Student: The target is an SH3 domain-containing protein from Actinomycetota.

Target sequence: MDPRGAAGGNHVLTCRIIHDHVASYPDAPVFSAGEELTVESRETVWEGWVWCVNREGRGAWVPEGFVTRRGGVCTALRDYDSSELNVRAGDVVEVHEEAAGWLWCRDREGRWGWIPAFCTERREA

Starting nanobody, numbered sequentially: EVQLVESGGGLVQTGDSLRLSCAASGSSGNFILDAWFRQAPGKQRELVARVTLSGSKTYADFAKVRFTISRDTAKQTVYLQMSSLRPEDTAVYYCAVQTLTGRYWGQGTQVTVSS

Co-folded model of the target and the binder:
């Protein structure tokens, strides 16, 4: 049950975690497809990300390809969950999507979240 | 929770070198330790150097020749090697981490360069 809605990938791969990733950020924002958001200018060193804020004032970094902008209005093109996944070296996770250096993953307990791609052992098809 | 600790600052003379370190503590190494910033009194915080997730490095104009950023993922540490220091480099230096929902800095380490 992907919290971003239906999973769309045909080629769900697994990978092994080679570096721990632990992030304890409660209440990570979730944006729904079609939701209108505000894009705010924020300094970042992450290429390919934009800061988006919902009507409740909650913000998250979103891959640029997940939103579209028209005349100052930003619309989510898909469901987006900004949650990060806690993993430890040696864990095996399913990789469902990659965006701008991050992987959307599912652990063996069914938890979902983003992890940096460099935390994983690369797999070749 | 990530706690960032910068070290290696101090009082030095013009022309000297320093190596700054930043480590994450209180949690696992966050692999997005990715930048050094600095702030002189009465000025805005400015980027000094960054290293991307892929390992690419970018420097502010004042730092391009004299400073080198590096990251040691195994030690969960980011470094700033500074050489040929000048009085205008005097500032508090901060390392940074970014998450999907925010950006965090440590307490900073003071660098003071005397003429």
């Amino acid at each position: 049950m992907d919290p971003r809605g239906a999973a769309g990938g045909n080629h769900v791969l697994t990978c092994r975690i080679i570096h721990d990733h632990v992030a304890s950020y409660p209440d990570a924002p979730v944006f729904s497809a079609g939701e209108e958001l505000t894009v705010e200018s924020r300094e970042t060193v992450w290429e390919g990300w934009v800061w988006c804020v919902n009507r409740e004032g909650r913000g998250a970094w979103v891959p640029e390809g997940f939103v579209t902008r028209r005349g100052g209005v930003c619309t989510a093109l898909r469901d987006y969950d900004s949650s990060e996944l806690n993993v430890r070296a040696g864990d095996v996770v399913e990789v469902h999507e990659e965006a701008a250096g991050w992987l959307w993953c599912r652990d063996r307990e069914g938890r979902w979240g983003w992890i940096p791609a460099f935390c994983t052992e690369r797999r070749e098809a | 929770e990530v706690q960032l600790v910068e070290s290696g600052g101090g009082l030095v003379q013009t022309g000297d070198s320093l190596r700054l370190s930043c480590a994450a503590s209180g949690s696992s190494g966050n692999f997005i330790l990715d930048a050094w910033f600095r702030q002189a009194p009465g000025k805005q915080r400015e980027l000094v150097a960054r290293v991307t997730l892929s390992g690419s490095k970018t420097y502010a104009d004042f730092a391009k020749v004299r400073f080198t950023i590096s990251r040691d993922t195994a030690k969960q540490t980011v470094y700033l090697q500074m050489s040929s220091l000048r009085p205008e480099d005097t500032a508090v230096y901060y390392c940074a981490v970014q998450t999907l929902t925010g950006r965090y800095w440590g307490q900073g380490t003071q660098v003071t360069v005397s003429s």

Tutor: Both the structures and the verdicts on whether a change raises, lowers or preserves binding come from computation, not measurement.

Student: The binder's D34, in CDR1, rests against target V45. What does D34N do to binding?

Tutor: It is predicted to weaken binding, so we keep the starting design. The mutant has no reliable pose from which to read contacts. Asparagine is about the size of aspartate, which suggests that the charge or hydrogen-bonding pattern matters here.

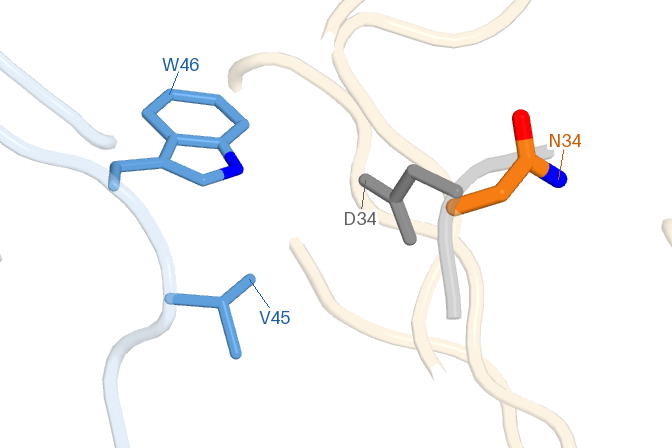
D34N is shown near target V45 and W46, with the old side chain gray, the new one orange and target residues blue. These views use one predicted model apiece and draw its polar contacts as dashes; the text counts only contacts that most of the models share.

Student: R103, in the binder's CDR3, only grazes target E43 and V45. Up, down or flat: how does R103P affect binding?

Tutor: Down, by prediction, and no dependable pose emerges. Such light contacts hardly explain the loss. Proline restricts the backbone and removes its amide hydrogen, so it may distort the loop.

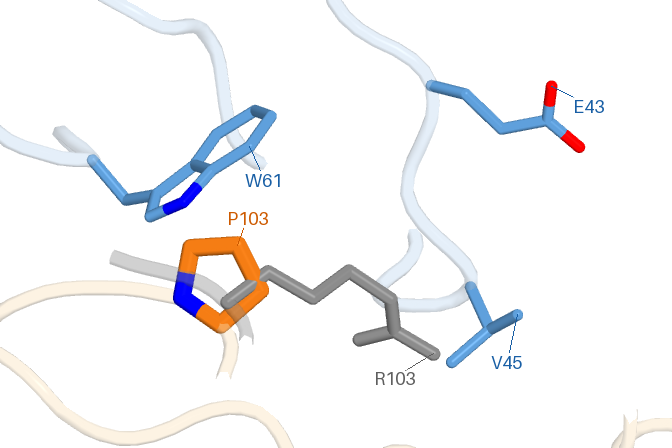
R103P is laid onto the earlier design's pose, near target E43, V45 and W61.

Student: Binder L100, also in CDR3, nestles among target W46, W49, S82, E84, W102 and W114, while its backbone hydrogen-bonds to W61's backbone and to E84. Does L100W lose affinity?

Tutor: Yes, predicted affinity is lost, and the complex becomes uncertain. Leucine seems to fit this tryptophan-lined pocket already. A bulky indole probably cannot enter without displacing the loop and its backbone bonds.

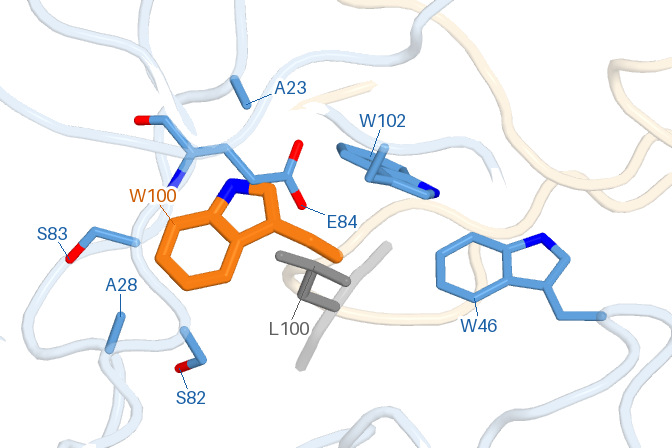
L100W is laid onto the earlier design's pose, with target W46, S82, E84 and W102 among the residues drawn.

Student: In the binder, S54 of CDR2 has no lasting contact. In CDR3, Q98 hydrogen-bonds to target T44 and lies against W46 and W61, and T101 touches target A28. Can I order S54D/Q98R/T101V without worrying about losing binding?

Tutor: No, predicted binding drops, with no trustworthy pose. A long, charged arginine might fit poorly where glutamine combines packing with a hydrogen bond, but this mutant cannot single out a cause.

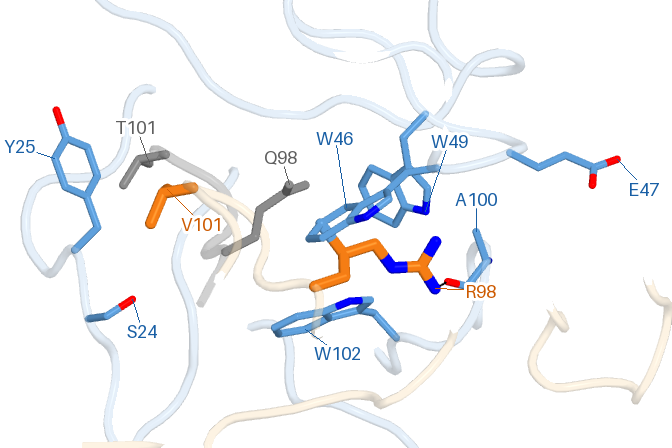
T101V and Q98R are shown with target residues including Y25, W46, E47 and W49.

Student: N30, in the binder's CDR1, just brushes target H21. What does N30T do to binding?

Tutor: Nothing notable; predicted binding holds steady, and the starting sequence remains the working design. T30 settles against target H19, D20, F118 and C119, with hydrogen bonds to D20's backbone and from its own backbone to H21. Extra modelled contacts need not bring a net gain.

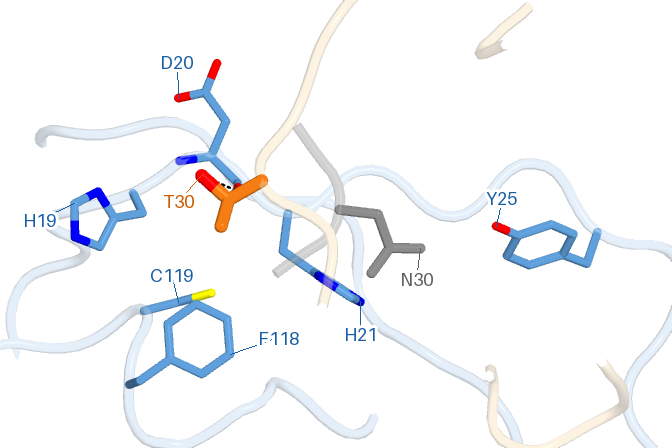
N30T is shown with target H19, D20, H21, F118 and C119.

Student: Binder F31, in CDR1, skims target F118, D34 leans on V45, and T99, in CDR3, meets Y25. Up, down or flat for F31L/D34Y/T99I?

Tutor: Down, in the prediction, without a credible pose. Replacing D34 was already unfavorable alone, so tyrosine there is a suspect, though either other change could contribute.

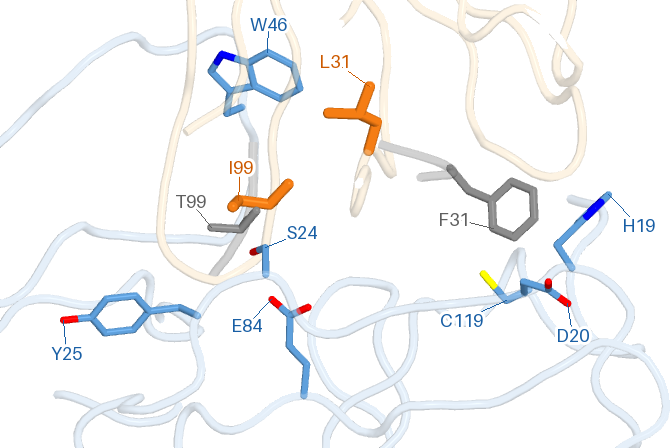
T99I and F31L are shown with target residues including H19, Y25, W46 and E84.

Student: Back to binder N30 and its faint contact with target H21. Does N30L lose affinity?

Tutor: No, predicted affinity is preserved, and the working design stays as it is. L30 makes only glancing contact with target D20 and H21. With both threonine and leucine tolerated, this position seems fairly indifferent to side-chain chemistry.

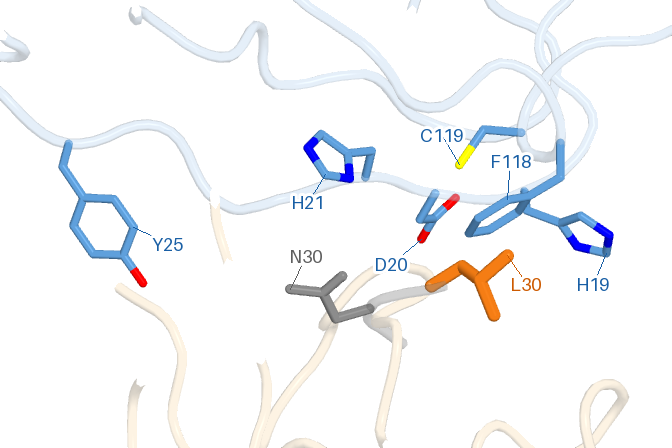
N30L is shown with target H19, D20, H21 and F118.

Student: Binder R50, in CDR2, touches target V45 and hydrogen-bonds to its backbone. Q98 engages T44, W46 and W61, and G102, in CDR3, grazes target W51 and W61. Can I safely order R50K/Q98Y/G102R?

Tutor: No, binding is expected to drop, and the pose is unresolved. Lysine keeps the charge but lacks arginine's flat hydrogen-bonding group, and the other replacements add bulk near the target's tryptophans. Any of these could be responsible.

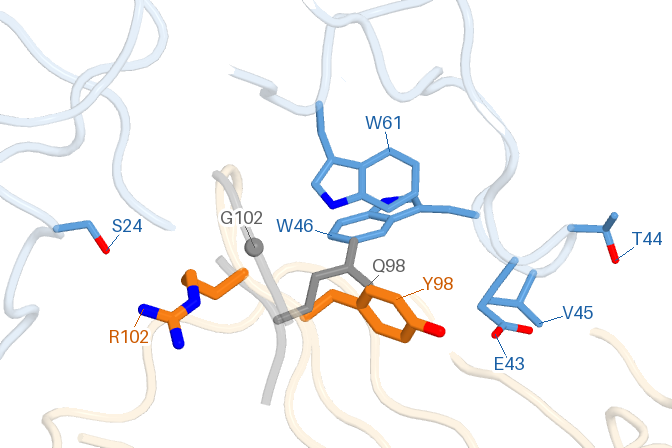
Q98Y and G102R are shown with target T44, V45, W46 and W61.

Student: Binder N30 is still lightly touching target H21, G102 is close to W51 and W61, and R103 to E43 and V45. What does N30T/G102S/R103S do to binding?

Tutor: It strengthens predicted binding, and this mutant becomes the working design. T30 forms a backbone-to-backbone hydrogen bond with target D20. S102 brushes Y25 and W61, and S103 brushes W61.

Elsewhere, the binder's framework R45 gains a salt bridge to target E43, R50 reaches E47, and Q98 bonds to V45's backbone, while T99 stops packing against Y25. The serines may let CDR3 and its neighbors settle better. N30T alone was neutral, but the shares of the three changes in this combination are unknown.

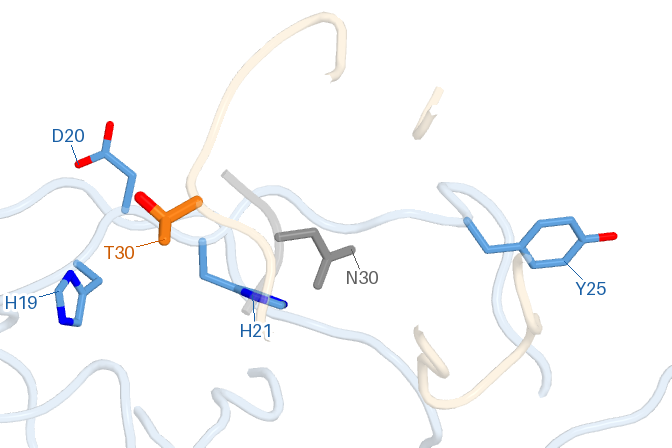
N30T is shown with target H19, D20, H21 and Y25.

Student: Some binder contacts are now faint: S28 in CDR1 with target V22, T99 with W46, W61 and E84, and S102 with Y25 and W61. Up, down or flat for S28N/T99L/S102T?

Tutor: Sharply down, as computed, with no convincing pose. Every replacement is larger, so crowding or altered loop shape is plausible, though I cannot say where. Light contact does not guarantee spare room.

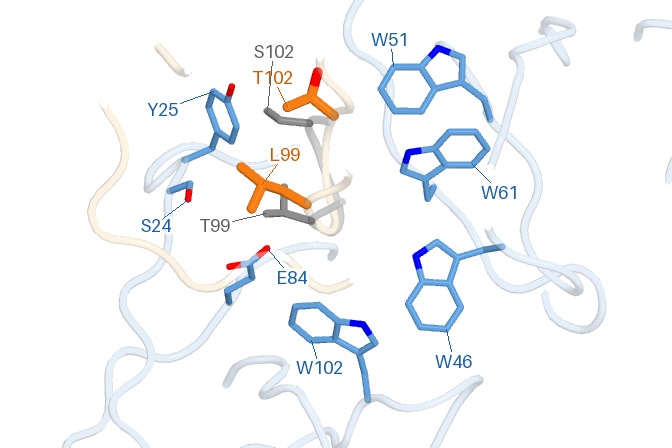
T99L and S102T are shown with target residues including Y25, W46, W61 and E84.

Student: Binder R50 holds target V45 and forms a salt bridge with E47. L53, in CDR2, touches target G101, and L100 occupies the tryptophan pocket. Does R50H/L53Y/L100Q lose affinity?

Tutor: Yes, the predicted loss is large, and no pose can be trusted. Histidine is shorter than arginine and mostly uncharged, tyrosine adds bulk, and glutamine brings a polar amide to a largely hydrophobic pocket. Each could hurt, but their effects are not separated.

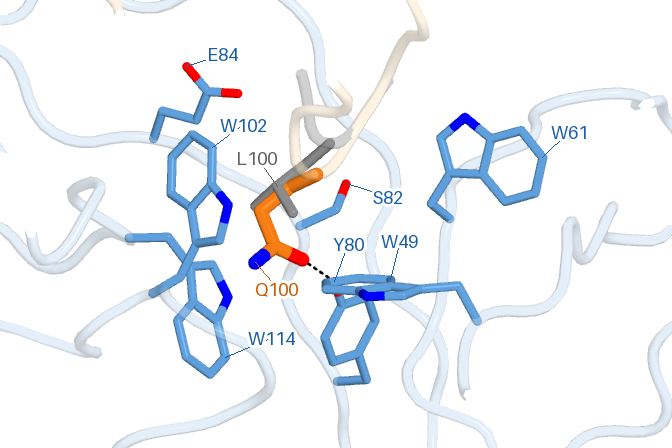
L100Q is shown with target residues including W49, W61, E84, W102 and W114.

Student: Binder S54 still has no stable contact with the target. Can I order S54D alone without worrying?

Tutor: Yes, predicted binding improves, and S54D joins the working design. D54 has no stable contact either, so direct interactions do not explain the gain. Binder T30 picks up target H21 and a backbone bond with V22, and L53 reaches target W102, while R50 loses its packing against E47. Aspartate may act through loop shape or longer-range charge attraction. Its earlier appearance in a losing combination was a poor guide to its effect here.

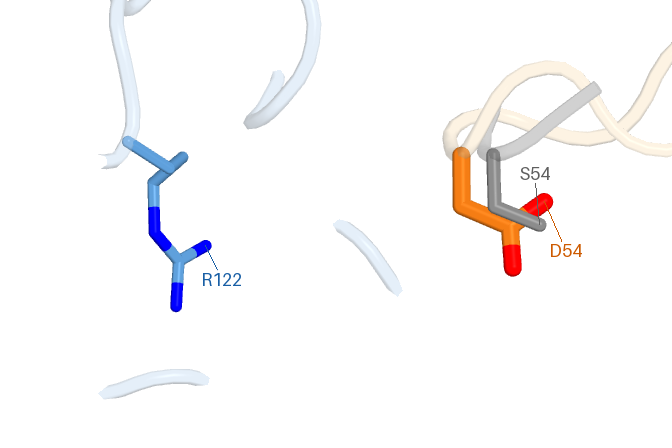
S54D is shown with target R122.

Student: Binder L53 now lies against target G101 and W102. What does L53A do to binding?

Tutor: It greatly strengthens predicted binding, so we carry it forward. A53 keeps those contacts, adds target P116, and forms backbone-to-backbone hydrogen bonds with A117 and F118. The smaller side chain probably lets CDR2 approach closely enough for the main chains to pair. CDR1 adjusts too: binder I32 trades target W102 and P116 for C119, and T30 no longer packs against H21.

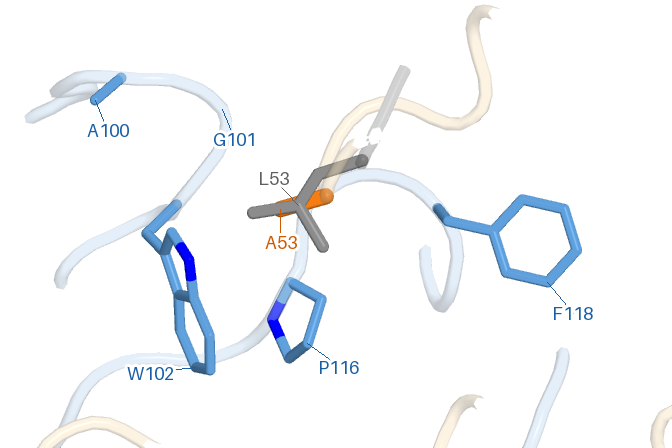
L53A is shown with target G101, W102, P116 and F118.

Student: In this working design, binder D34 touches target V45 and hydrogen-bonds to W46. Up, down or flat for D34A?

Tutor: Down, according to the prediction, so D34 stays. Alanine cannot make that hydrogen bond and scarcely reaches V45. Binder A35 gains contact with V45 and T30 with H21, but T30 loses D20 and its backbone bond to V22, and I32 loses C119. Since asparagine also fared worse, as did the combination containing tyrosine, the carboxylate itself seems valuable.

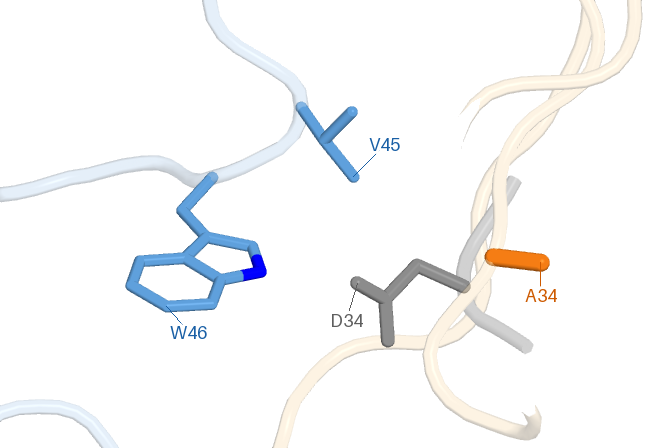
D34A is shown with target V45 and W46.

Student: Next door in CDR1, binder L33 makes no consistent target contact. Does L33N lose affinity?

Tutor: Yes, predicted affinity falls, even though N33 now touches target W46. Binder I32 shifts from target F118 to H21, W102 and P116, and T30 loses its D20 contact and V22 backbone bond. Leucine may support the loop's shape from within the nanobody, a job that polar asparagine would do poorly.

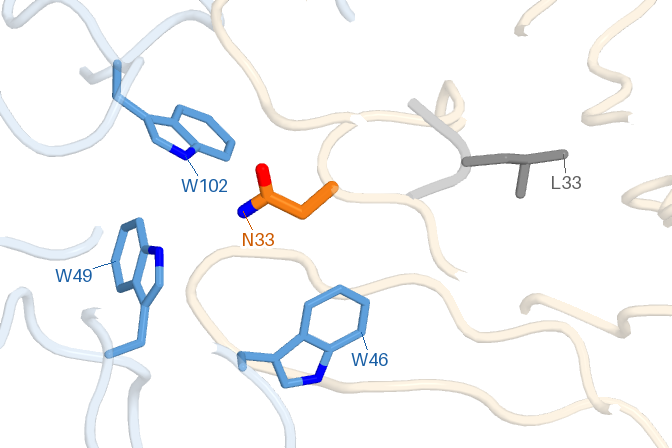
L33N is shown near target W46, W49 and W102, with the old binder laid onto the new pose.

Student: Binder G29, in CDR1, only skims target V22. Can I order G29L without risking binding?

Tutor: No, predicted binding drops, and we keep glycine. L29 finds no lasting partner. Binder A35 gains target V45, but T30 again lets go of D20 and V22's backbone, and I32 loses C119. Glycine may permit a loop conformation that leucine resists.

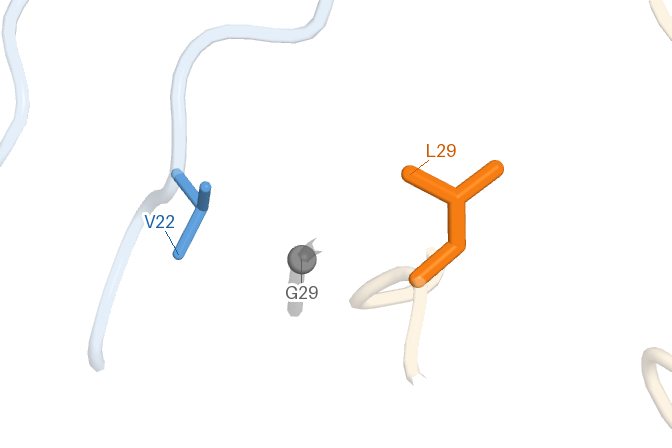
G29L is shown with target V22.

Student: Which design comes out best overall?

Tutor: The one carrying N30T/L53A/S54D/G102S/R103S. Its predicted binding is far better than the starting design's, and its interface is modelled with confidence.

Final sequence: EVQLVESGGGLVQTGDSLRLSCAASGSSGTFILDAWFRQAPGKQRELVARVTADGSKTYADFAKVRFTISRDTAKQTVYLQMSSLRPEDTAVYYCAVQTLTSSYWGQGTQVTVSS

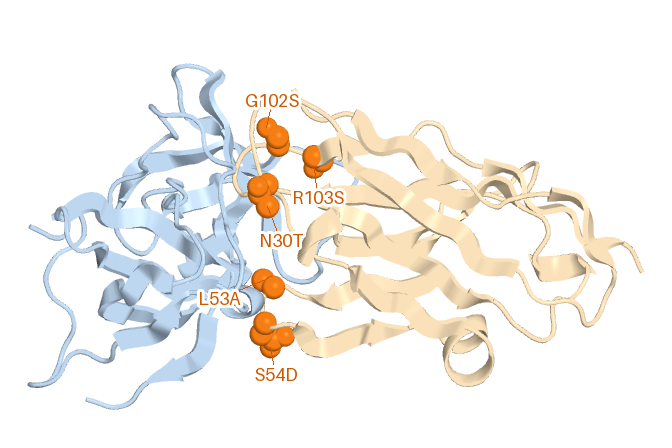
The whole final complex shows the target in pale blue, the binder in pale orange and the side chains that differ from the start as orange spheres.

Student: What does this target want from a binder?

Tutor: The predictions favor a medium-sized hydrophobic side chain, binder L100, in the pocket lined by target W46, W49, W102 and W114, with its backbone bonded to W61 and E84. Along target E43 to E47, they favor polar partners: binder D34 for W46, Q98 for T44 and V45's backbone, R45 for E43, and R50 for V45's backbone and E47. Of these, only aspartate is supported by single changes.

They also favor a small residue at binder position 53, allowing backbone bonds to target A117 and F118, with aspartate at 54. Serines at binder 102 and 103 are favored as part of a combination. In CDR1, G29 and L33 appear to keep T30 against target D20 and V22, and I32 against F118 and C119, although the side chain at 30 seems negotiable.

The predictions argue against tryptophan at binder 100, proline at 103, leucine at 29 or 53, asparagine at 33, and removing the carboxylate at 34. Here they reward a close backbone fit more than added bulk.